# A nanobody at the surface of FabG

The target was 3-oxoacyl-[acyl-carrier-protein] reductase FabG.

Target sequence: MPHVRELFDLSGRVAVVTGGSRGLGLEIAEGLGEAGARVVVAARRAQWLGPAEEHLRARGIEVAAVACDVADPEQARRLVQVAVDRFGRLDVLVNNAGVSWGAPLEEMPLERWRQVLDVNLTGTFLVTQAAVPVMKAAGWGRIVNVASVAGLVGSPAEILDAVGYAASKGGVVALTRDLAVKLAPFGITVNAVAPGFFPTRMSEKLLERVGDRVVSRVPMGRLGREGDLKGVVVFLASEAARYVTGQVLAVDGGSTAV

Starting nanobody: QWQLVESGGGLVQAGGSLRLSCTASGFDFDDLDMAWYRQTAGNEREWVAFITSDLFKLYAKSVKGRFTISRDNAKNTVYLQMNSLKPEDTAVYYCATIAYDGSHWEEKDYWGQGTPVTVSS

Predicted structure:
């Protein structure tokens, strides 16, 4: 029986992180790299890939950066091919790419509703669809979808008024469970993390207005911060989670338990 | 209205120096991470340098040691000091940032119009 610390070691693994050039995606990519993985970071905005690649490389992480609109089937297939061409394998897929667009329900443009679903839900499907044949051939895989507490519970409009985002993340939860069952026979686990409020540049402006109200809804009395998510993702990506599939783990300081 | 305007480009001899400026208007500049990119004809934009709101700096390998990024928050301006210029540095230089449209929870890319730099041999 391997030592418990060895169960978390990702040495020799290759991880793809979509939406990996900034924010939570970059912190996830960093955590996987700290655990020993070689990392491919993908982002739709090509202009931020250079800084992300240098950030990871400065930390001793072997990295490739790829421009990818996950809602484009050909770009999703190419992303997987780059991982295989550059590093010879793909073991871990983190579906983190996502967008939001907020408006009151009666003012939500159909085009923006579709855009959010296309990136967050269709994009998760497309990259997963491209990755699964590689994982099946290896008999081993880890898919970690980044959902949201917005896909688990509703939010007051003054906190988050983005019904398309909520719907898309609820769809990711359903997709996670269904694919976990279908892919389990092939040695592939499929799980999701559902982050609560983590400060981002977007949420900083919100928190200036309503921060005490948001924090008062978090039993731990604080928001998520750097380091709170990457360990959970490393666990789900590792041998330590080999019997964990179909699960949705809220990383939210208890806010959805009340 | 949010806008980025570059200036300071021009013609310079190889080995020379130029200082590019990018002035931001309409942004909450102190909170922005700023980047410089460059583009040659027929090629994609190439990242050059990056500075965070808390003054952490990163450079592309091709310019490290020759270029310095800095910012003056009182003037809403980011700078690129380019020393030891080579003909290969000839490009249109762009400053860029990402900022939220607060009304819709949407990140948007903002780019300047670019300032041309020509380095003659």
């Amino acid at each position: 029986m391997p030592h418990v610390r060895e169960l978390f070691d990702l040495s020799g693994r290759v991880a793809v992180v979509t939406g990996g050039s900034r924010g939570l995606g970059l912190e996830i990519a960093e955590g996987l790299g700290e655990a020993g993985a070689r990392v491919v970071v993908a982002a739709r905005r090509a202009q931020w890939l250079g800084p992300a690649e240098e950030h990871l490389r400065a930390r001793g992480i072997e990295v490739a950066a790829v421009a990818c609109d996950v809602a484009d089937p050909e770009q999703a297939r190419r992303l997987v091919q780059v991982a295989v061409d550059r590093f010879g394998r793909l073991d871990v897929l983190v579906n983190n790419a996502g967008v939001s667009w907020g408006a009151p329900l009666e003012e939500m443009p159909l085009e923006r509703w579709r855009q959010v679903l296309d990136v967050n839900l269709t994009g998760t499907f497309l990259v997963t669809q491209a990755a699964v044949p590689v994982m099946k051939a290896a008999g081993w895989g880890r898919i970690v979808n980044v959902a949201s507490v917005a896909g688990l519970v509703g939010s007051p409009a003054e906190i988050l008024d983005a019904v398309g985002y909520a719907a898309s993340k609820g769809g990711v939860v359903a997709l996670t469970r269904d694919l976990a069952v279908k892919l389990a026979p092939f040695g592939i686990t499929v799980n999701a993390v559902a982050p609560g409020f983590f400060p981002t540049r977007m949420s900083e402006k919100l928190l200036e207005r309503v921060g005490d109200r948001v924090v008062s809804r978090v039993p731990m009395g604080r928001l998520g911060r750097e380091g709170d998510l990457k360990g959970v993702v490393v666990f789900l990506a590792s041998e330590a989670a080999r019997y964990v599939t179909g699960q949705v783990l809220a990383v939210d300081g208890g806010s959805t338990a009340v | 209205q949010w806008q980025l305007v570059e200036s300071g480009g021009g013609l310079v001899q190889a080995g020379g120096s130029l200082r590019l400026s990018c002035t931001a208007s309409g942004f909450d500049f102190d909170d922005l991470d700023m980047a410089w990119y460059r583009q040659t004809a027929g090629n994609e934009r190439e990242w050059v340098a990056f500075i965070t709101s808390d003054l952490f700096k990163l450079y592309a390998k091709s310019v490290k040691g020759r270029f310095t990024i800095s910012r003056d928050n009182a003037k809403n301006t980011v700078y690129l000091q380019m020393n030891s210029l080579k003909p290969e540095d000839t490009a249109v230089y762009y400053c860029a940032t990402i900022a939220y449209d607060g009304s819709h929870w949407e990140e948007k890319d903002y780019w300047g119009q670019g300032t041309p730099v020509t380095v003659s041999s």

The site on FabG included a helix bearing Gln47, Trp48, Pro51 and Glu54, beside a basic patch formed by the loop residues Arg22, Arg44 and Arg45. It extended to a loop running from Ser100 to Ala103, another around Leu160, and a stretch from Arg201 to Arg209 that passed from loop into helix.

Residues are numbered sequentially along each chain, without an antibody scheme, and all substitutions were in the binder. The structures and outcomes described here are a structural model's predictions, plausible but unverified by experiment.

## 1. W105V

If tested, W105V should come out behind the starting design. In the binder's third complementarity-determining loop (CDR3), Trp105 had rested against target Gly102, Leu160 and Leu206, with its backbone hydrogen-bonded to target Ser100. The mutant could not be placed reliably, but valine was probably too small to span these separate segments. Trp105 was kept.

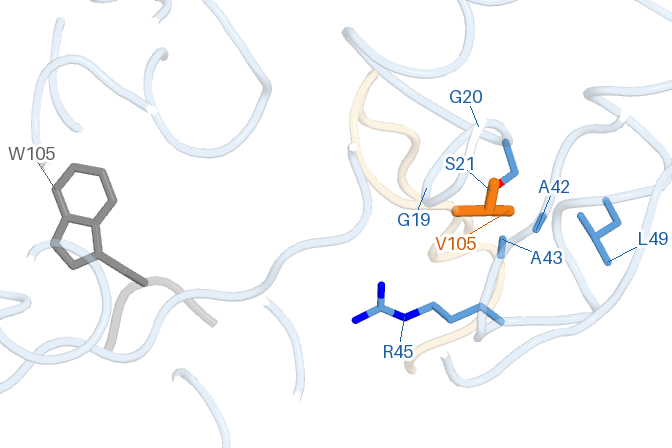
W105V is laid onto the earlier pose, with the old side chain gray, the new one orange, and target residues including Ser21, Arg45 and Leu49 blue. Each close-up shows one of several predicted models, with close polar atoms joined by dashes; the text follows the consensus of the predictions, so the two can differ.

## 2. E106D

The E106D mutant was predicted to bind more weakly than the start, which remained the working design. Glu106 in CDR3 had lain against target Trp101 and formed a hydrogen bond with it. No dependable pose emerged for the mutant. Aspartate preserves the charge but is one methylene shorter, which suggested that reach mattered here.

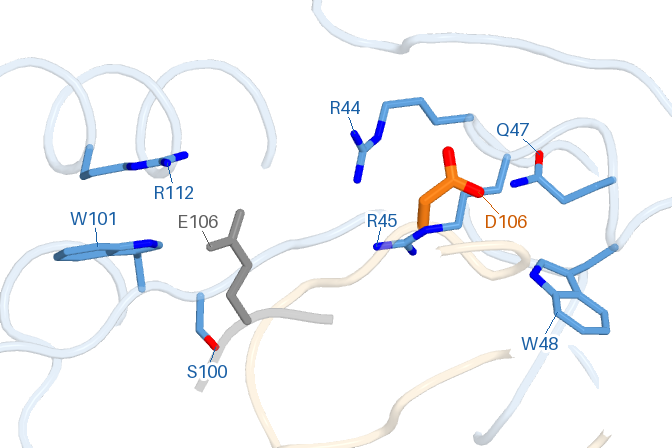
E106D is laid onto the earlier pose, with target residues including Arg45, Trp101 and Arg112.

## 3. G102I

The predicted effect of G102I on binding was strongly favorable. The binder's Gly102, in CDR3, had made no steady contact, whereas isoleucine settled against target Met202, Lys205 and Leu206. Binder Tyr100 also gained a hydrogen bond to target Arg22. Burial of nonpolar surface was the likely benefit, perhaps helped by a stiffer loop. This mutant became the working design.

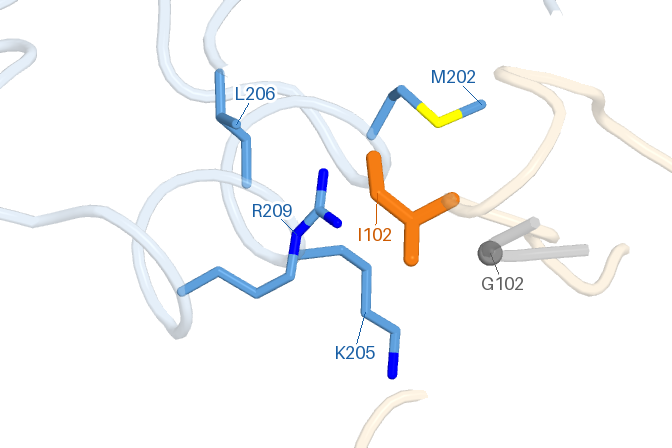
G102I is shown with target Met202, Lys205, Leu206 and Arg209.

## 4. D109E

Against the working design, D109E was a likely tie on binding. Either acid at this CDR3 position formed a salt bridge with target Arg45, but glutamate exchanged the contacts with target Gln47 for a hydrogen bond to neighboring Trp48. Binder Ile102 lost touch with target Lys205, and binder Glu107 lost its backbone hydrogen bond to Arg45. The conserved charge may have made this rearrangement tolerable. Asp109 was retained.

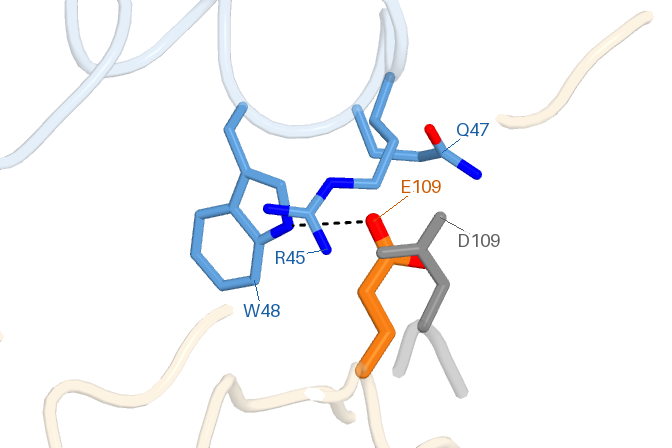
D109E is shown with target Arg45, Gln47 and Trp48.

## 5. L55N+L58Y

In a binding test, L55N+L58Y would be expected to come out ahead of the working design. Both positions lay in CDR2, where neither Leu55 nor Asn55 made steady contact. Leu58 had touched target Pro51, Glu54 and His55, while tyrosine covered target Gly50 and Pro51 and hydrogen-bonded to Glu54.

Binder Asp33, Tyr37 and Trp47 gained contacts along the same helix, while binder Asp28 and Asp31 lost salt bridges to target Lys205. The tyrosine's ring and hydroxyl plausibly suited this partly polar surface, but neither substitution was tried alone. Both were carried forward.

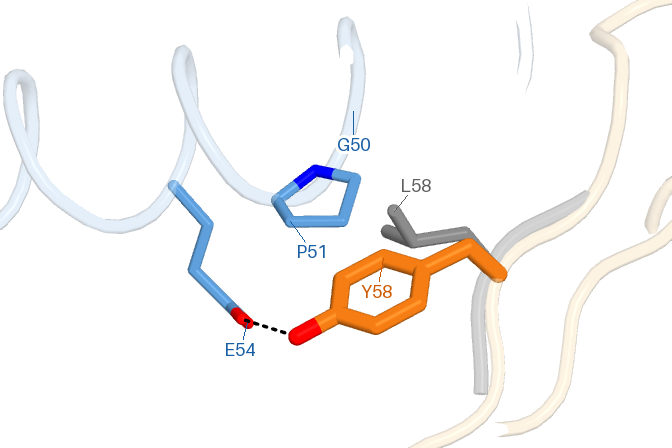
L58Y is shown with target Gly50, Pro51 and Glu54, the old binder laid onto the new pose.

## 6. I98R+I102G

The I98R+I102G mutant was computed to bind far more weakly than the working design and was set aside. In CDR3, Ile98 had leaned on target Arg45, and Ile102 on target Leu206. The mutant's pose was uncertain. Restoring glycine undid an earlier gain, and the new arginine may have been repelled by the basic patch, although its share of the loss could not be separated.

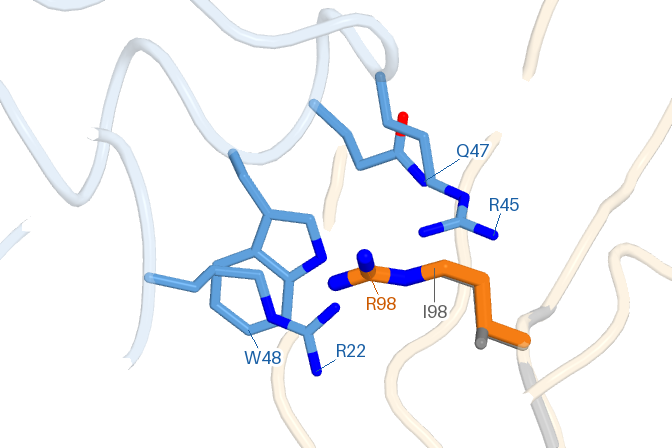
I98R is laid onto the earlier pose, with target Arg22, Arg45, Gln47 and Trp48.

## 7. E107A

The modelled effect of E107A on binding was severely detrimental. Glu107 in CDR3 had formed salt bridges with target Arg22 and Arg45, also meeting the latter through packing and a backbone hydrogen bond. The mutant had no reliable placement, probably because alanine offered these arginines no countercharge. Glu107 stayed.

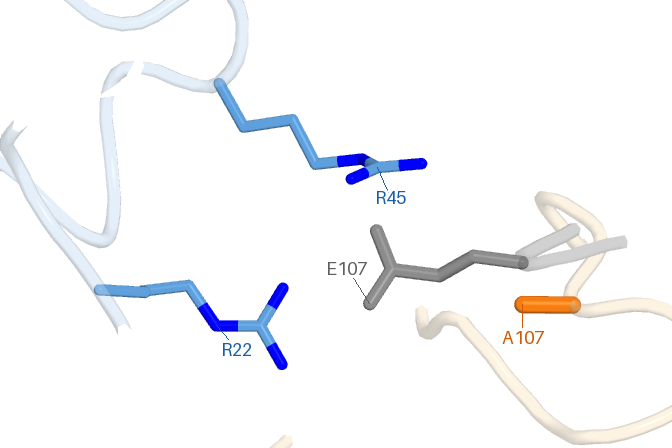
E107A is laid onto the earlier pose beside target Arg22 and Arg45.

## 8. I102F

Against the working design, I102F was predicted to lose on binding. Ile102 had touched target Leu206, and phenylalanine reached the adjacent Lys205 as well. However, binder Glu107 no longer packed against target Arg45, and binder Asp109 lost a salt bridge to target Arg44. Accommodating the ring may have disturbed the rest of CDR3. Isoleucine was kept.

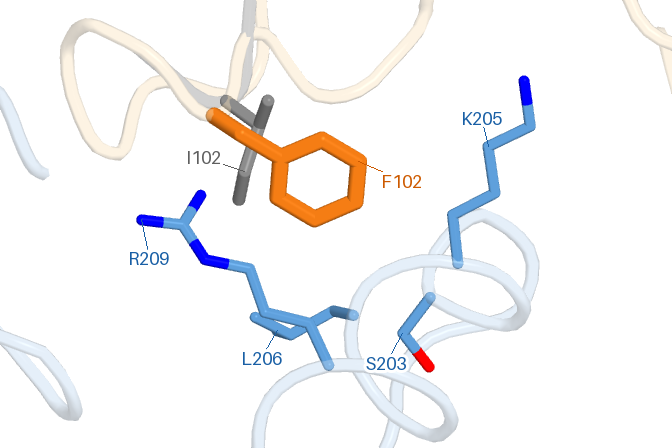
I102F is shown with target Ser203, Lys205, Leu206 and Arg209.

## 9. H104D

If tested, H104D should fall far behind the working design. His104 in CDR3 had lain against target Trp101 and shared a main-chain hydrogen bond with target Gly102. The mutant could not be positioned with confidence, but a small anion was presumably a poor replacement for a ring beside tryptophan. His104 was retained.

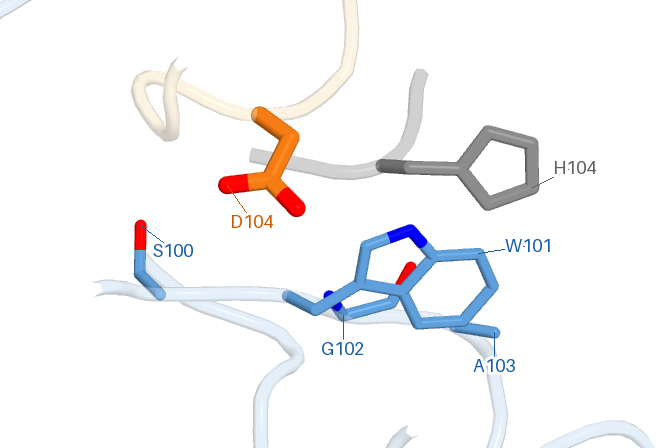
H104D is laid onto the earlier pose, with target Ser100, Trp101, Gly102 and Ala103.

## 10. D33V

On evaluation, D33V was predicted to bind much more weakly than the working design. Both aspartate and valine at this CDR1 position touched target Trp48. Nearby contacts were reshuffled: binder Trp47, for example, left target Ala46 for Pro51, and binder Phe50 parted from target Gln47. These exchanges did not clearly explain so large a loss. Asp33 stayed.

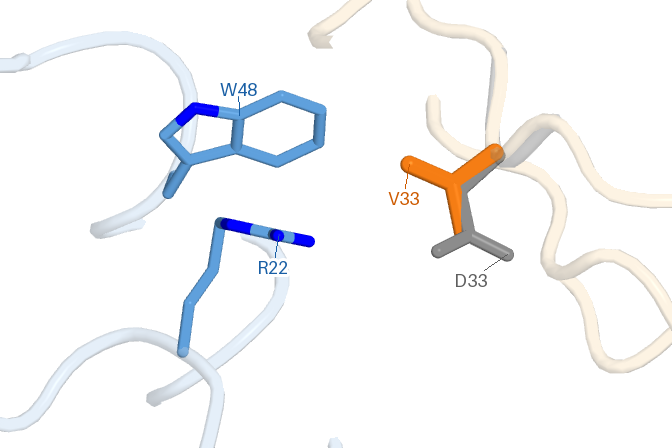
D33V is shown with target Arg22 and Trp48, the old binder laid onto the new pose.

## 11. I102D

The computed effect of I102D on binding was detrimental. Where isoleucine had simply rested on target Leu206, aspartate touched target Lys205 and Leu206 and hydrogen-bonded to target Ser203 and the Leu206 backbone. Binder Tyr58 and Glu107 lost packing against target Gly50 and Arg45, respectively. The new bonds may not have repaid the cost of stripping water from a carboxylate. Ile102 remained.

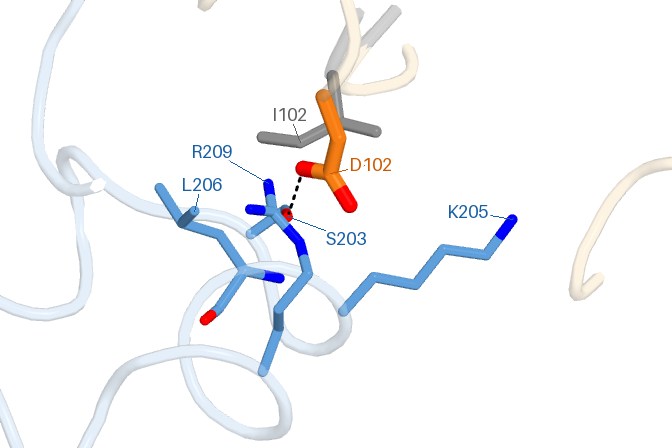
I102D is shown with target Ser203, Lys205, Leu206 and Arg209.

## 12. F56K

Against the working design, F56K was predicted to win on binding by a wide margin. Phe56 in CDR2 had made no steady contact, and lysine only grazed target Glu54. Elsewhere, binder Trp105 gained contact with target Ile159. Attraction to the glutamate or removal of an exposed hydrophobic group may have helped, but the contacts did not account for the size of the gain. Lys56 joined the working design.

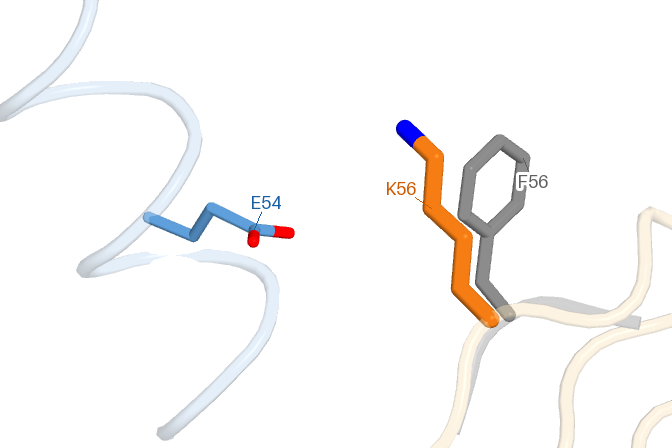
F56K is shown with target Glu54.

## 13. Y58A+I102Y

Put to a test, Y58A+I102Y should come out far behind the working design. Tyr58 had covered target Gly50, Pro51 and Glu54, hydrogen-bonding to the last, whereas alanine scarcely reached Pro51. Ile102 had by now engaged target Lys205, Leu206 and Arg209, of which tyrosine kept only Leu206. The salt bridge from binder Glu107 to target Arg45 also disappeared. Either substitution could have contributed, and neither was kept.

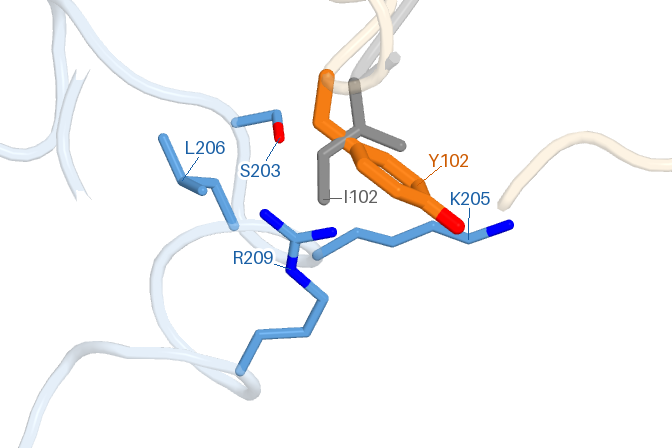
I102Y is shown with target Ser203, Lys205, Leu206 and Arg209.

## 14. E107W+D109W

The E107W+D109W mutant was modelled as binding far more weakly than the working design. Glu107 had paired with target Arg22 and Arg45, and Asp109 with target Arg44 and Arg45. No trustworthy pose was found for the mutant. Lost charge and added bulk were both plausible causes, though the positions could not be judged separately. Both acids were retained.

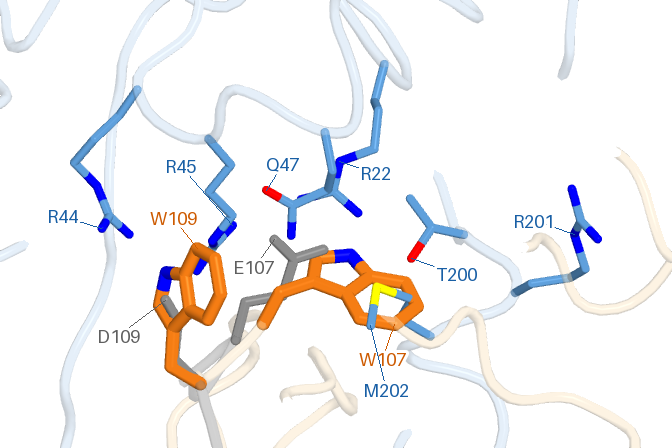
E107W+D109W is laid onto the earlier pose, with target residues including Arg22, Arg44, Arg45 and Met202.

## 15. F50N

The predicted effect of F50N on binding was strongly detrimental. Phe50 in CDR2 had spread across target Gln47, Trp48 and Pro51. Asparagine touched only Gln47, adding a hydrogen bond to its backbone, while binder Glu107 lost its backbone bond to target Arg45. A polar contact apparently could not replace the ring's broad coverage. Phe50 stayed.

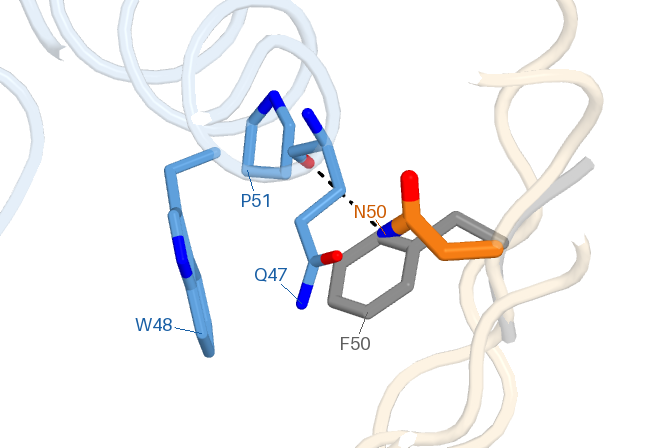
F50N is shown with target Gln47, Trp48 and Pro51.

## 16. E107I

Against the working design, E107I was expected to lose heavily on binding. Besides pairing with target Arg22 and Arg45, Glu107 had touched target Met202. The mutant's placement was unresolved. As both alanine and the larger isoleucine fared badly, the missing carboxylate seemed a better explanation than size. Glutamate was kept.

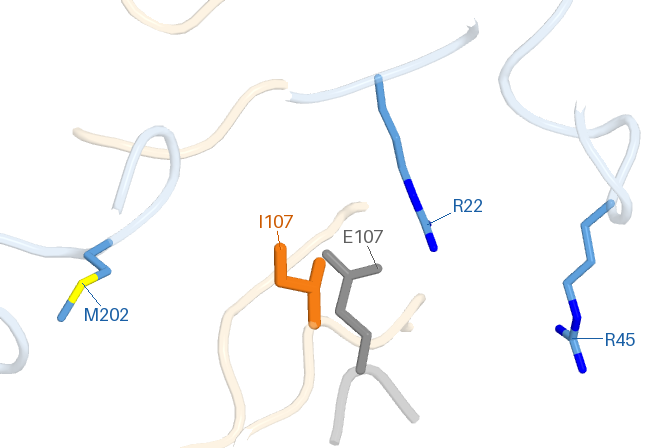
E107I is shown with target Arg22, Arg45 and Met202.

## 17. H104L

If tested, H104L should trail the working design by a large margin. Leucine preserved the contact with target Trp101 and the main-chain bond to target Gly102, but no longer packed against that glycine. Binder Trp105 lost a hydrogen bond to the backbone of target Ile159, and binder Glu107 lost its backbone bond to target Arg45. Together with H104D, this suggested that the flat, polar ring helped to seat CDR3. His104 remained.

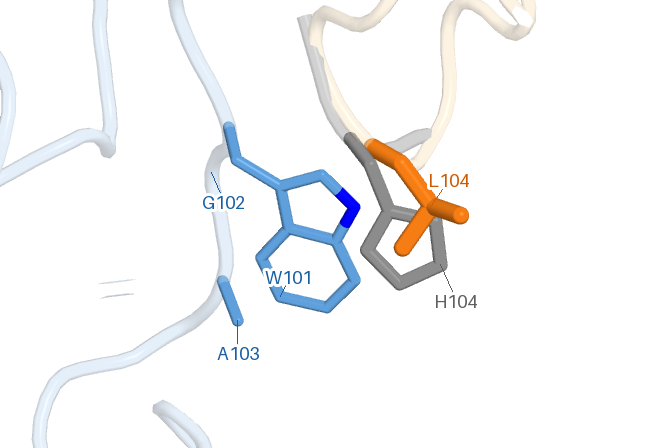
H104L is shown with target Trp101, Gly102 and Ala103.

## The resulting design

The best design was L55N+F56K+L58Y+G102I, which had a confidently modelled interface and was predicted to bind far better than the start.

Final sequence: QWQLVESGGGLVQAGGSLRLSCTASGFDFDDLDMAWYRQTAGNEREWVAFITSDNKKYYAKSVKGRFTISRDNAKNTVYLQMNSLKPEDTAVYYCATIAYDISHWEEKDYWGQGTPVTVSS

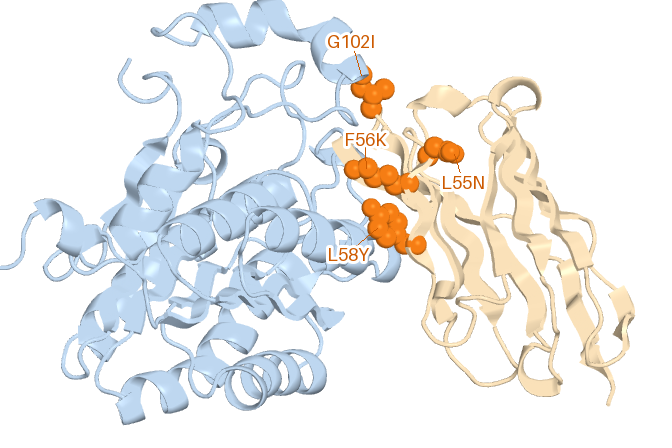
The whole final complex is shown with FabG pale blue, the binder pale orange, and the side chains that differ from the start as orange spheres.

## What FabG wants from a binder

The predictions favored a CDR3 that answered the target's arginines with acids: glutamate at binder position 107, and aspartate or glutamate at 109. Binder His104, Trp105 and Glu106 held the target loop around Trp101, and each outperformed the replacements tried. At binder position 102, facing target Leu206, the medium-sized aliphatic isoleucine was preferred to glycine, phenylalanine or aspartate.

Along the target helix around Pro51, the predictions favored aromatic coverage by binder Phe50 and probably Tyr58, although the latter was only changed alongside other positions. They also preferred binder Asp33 and Lys56, for reasons the contacts left unclear.

The changes to avoid, on these predictions, were removing the binder's charge at 107, shortening its acid at 106, and giving up its rings at 50, 104 or 105. New hydrogen bonds at binder positions 50 and 102 did not make up for losing a well-fitted nonpolar side chain.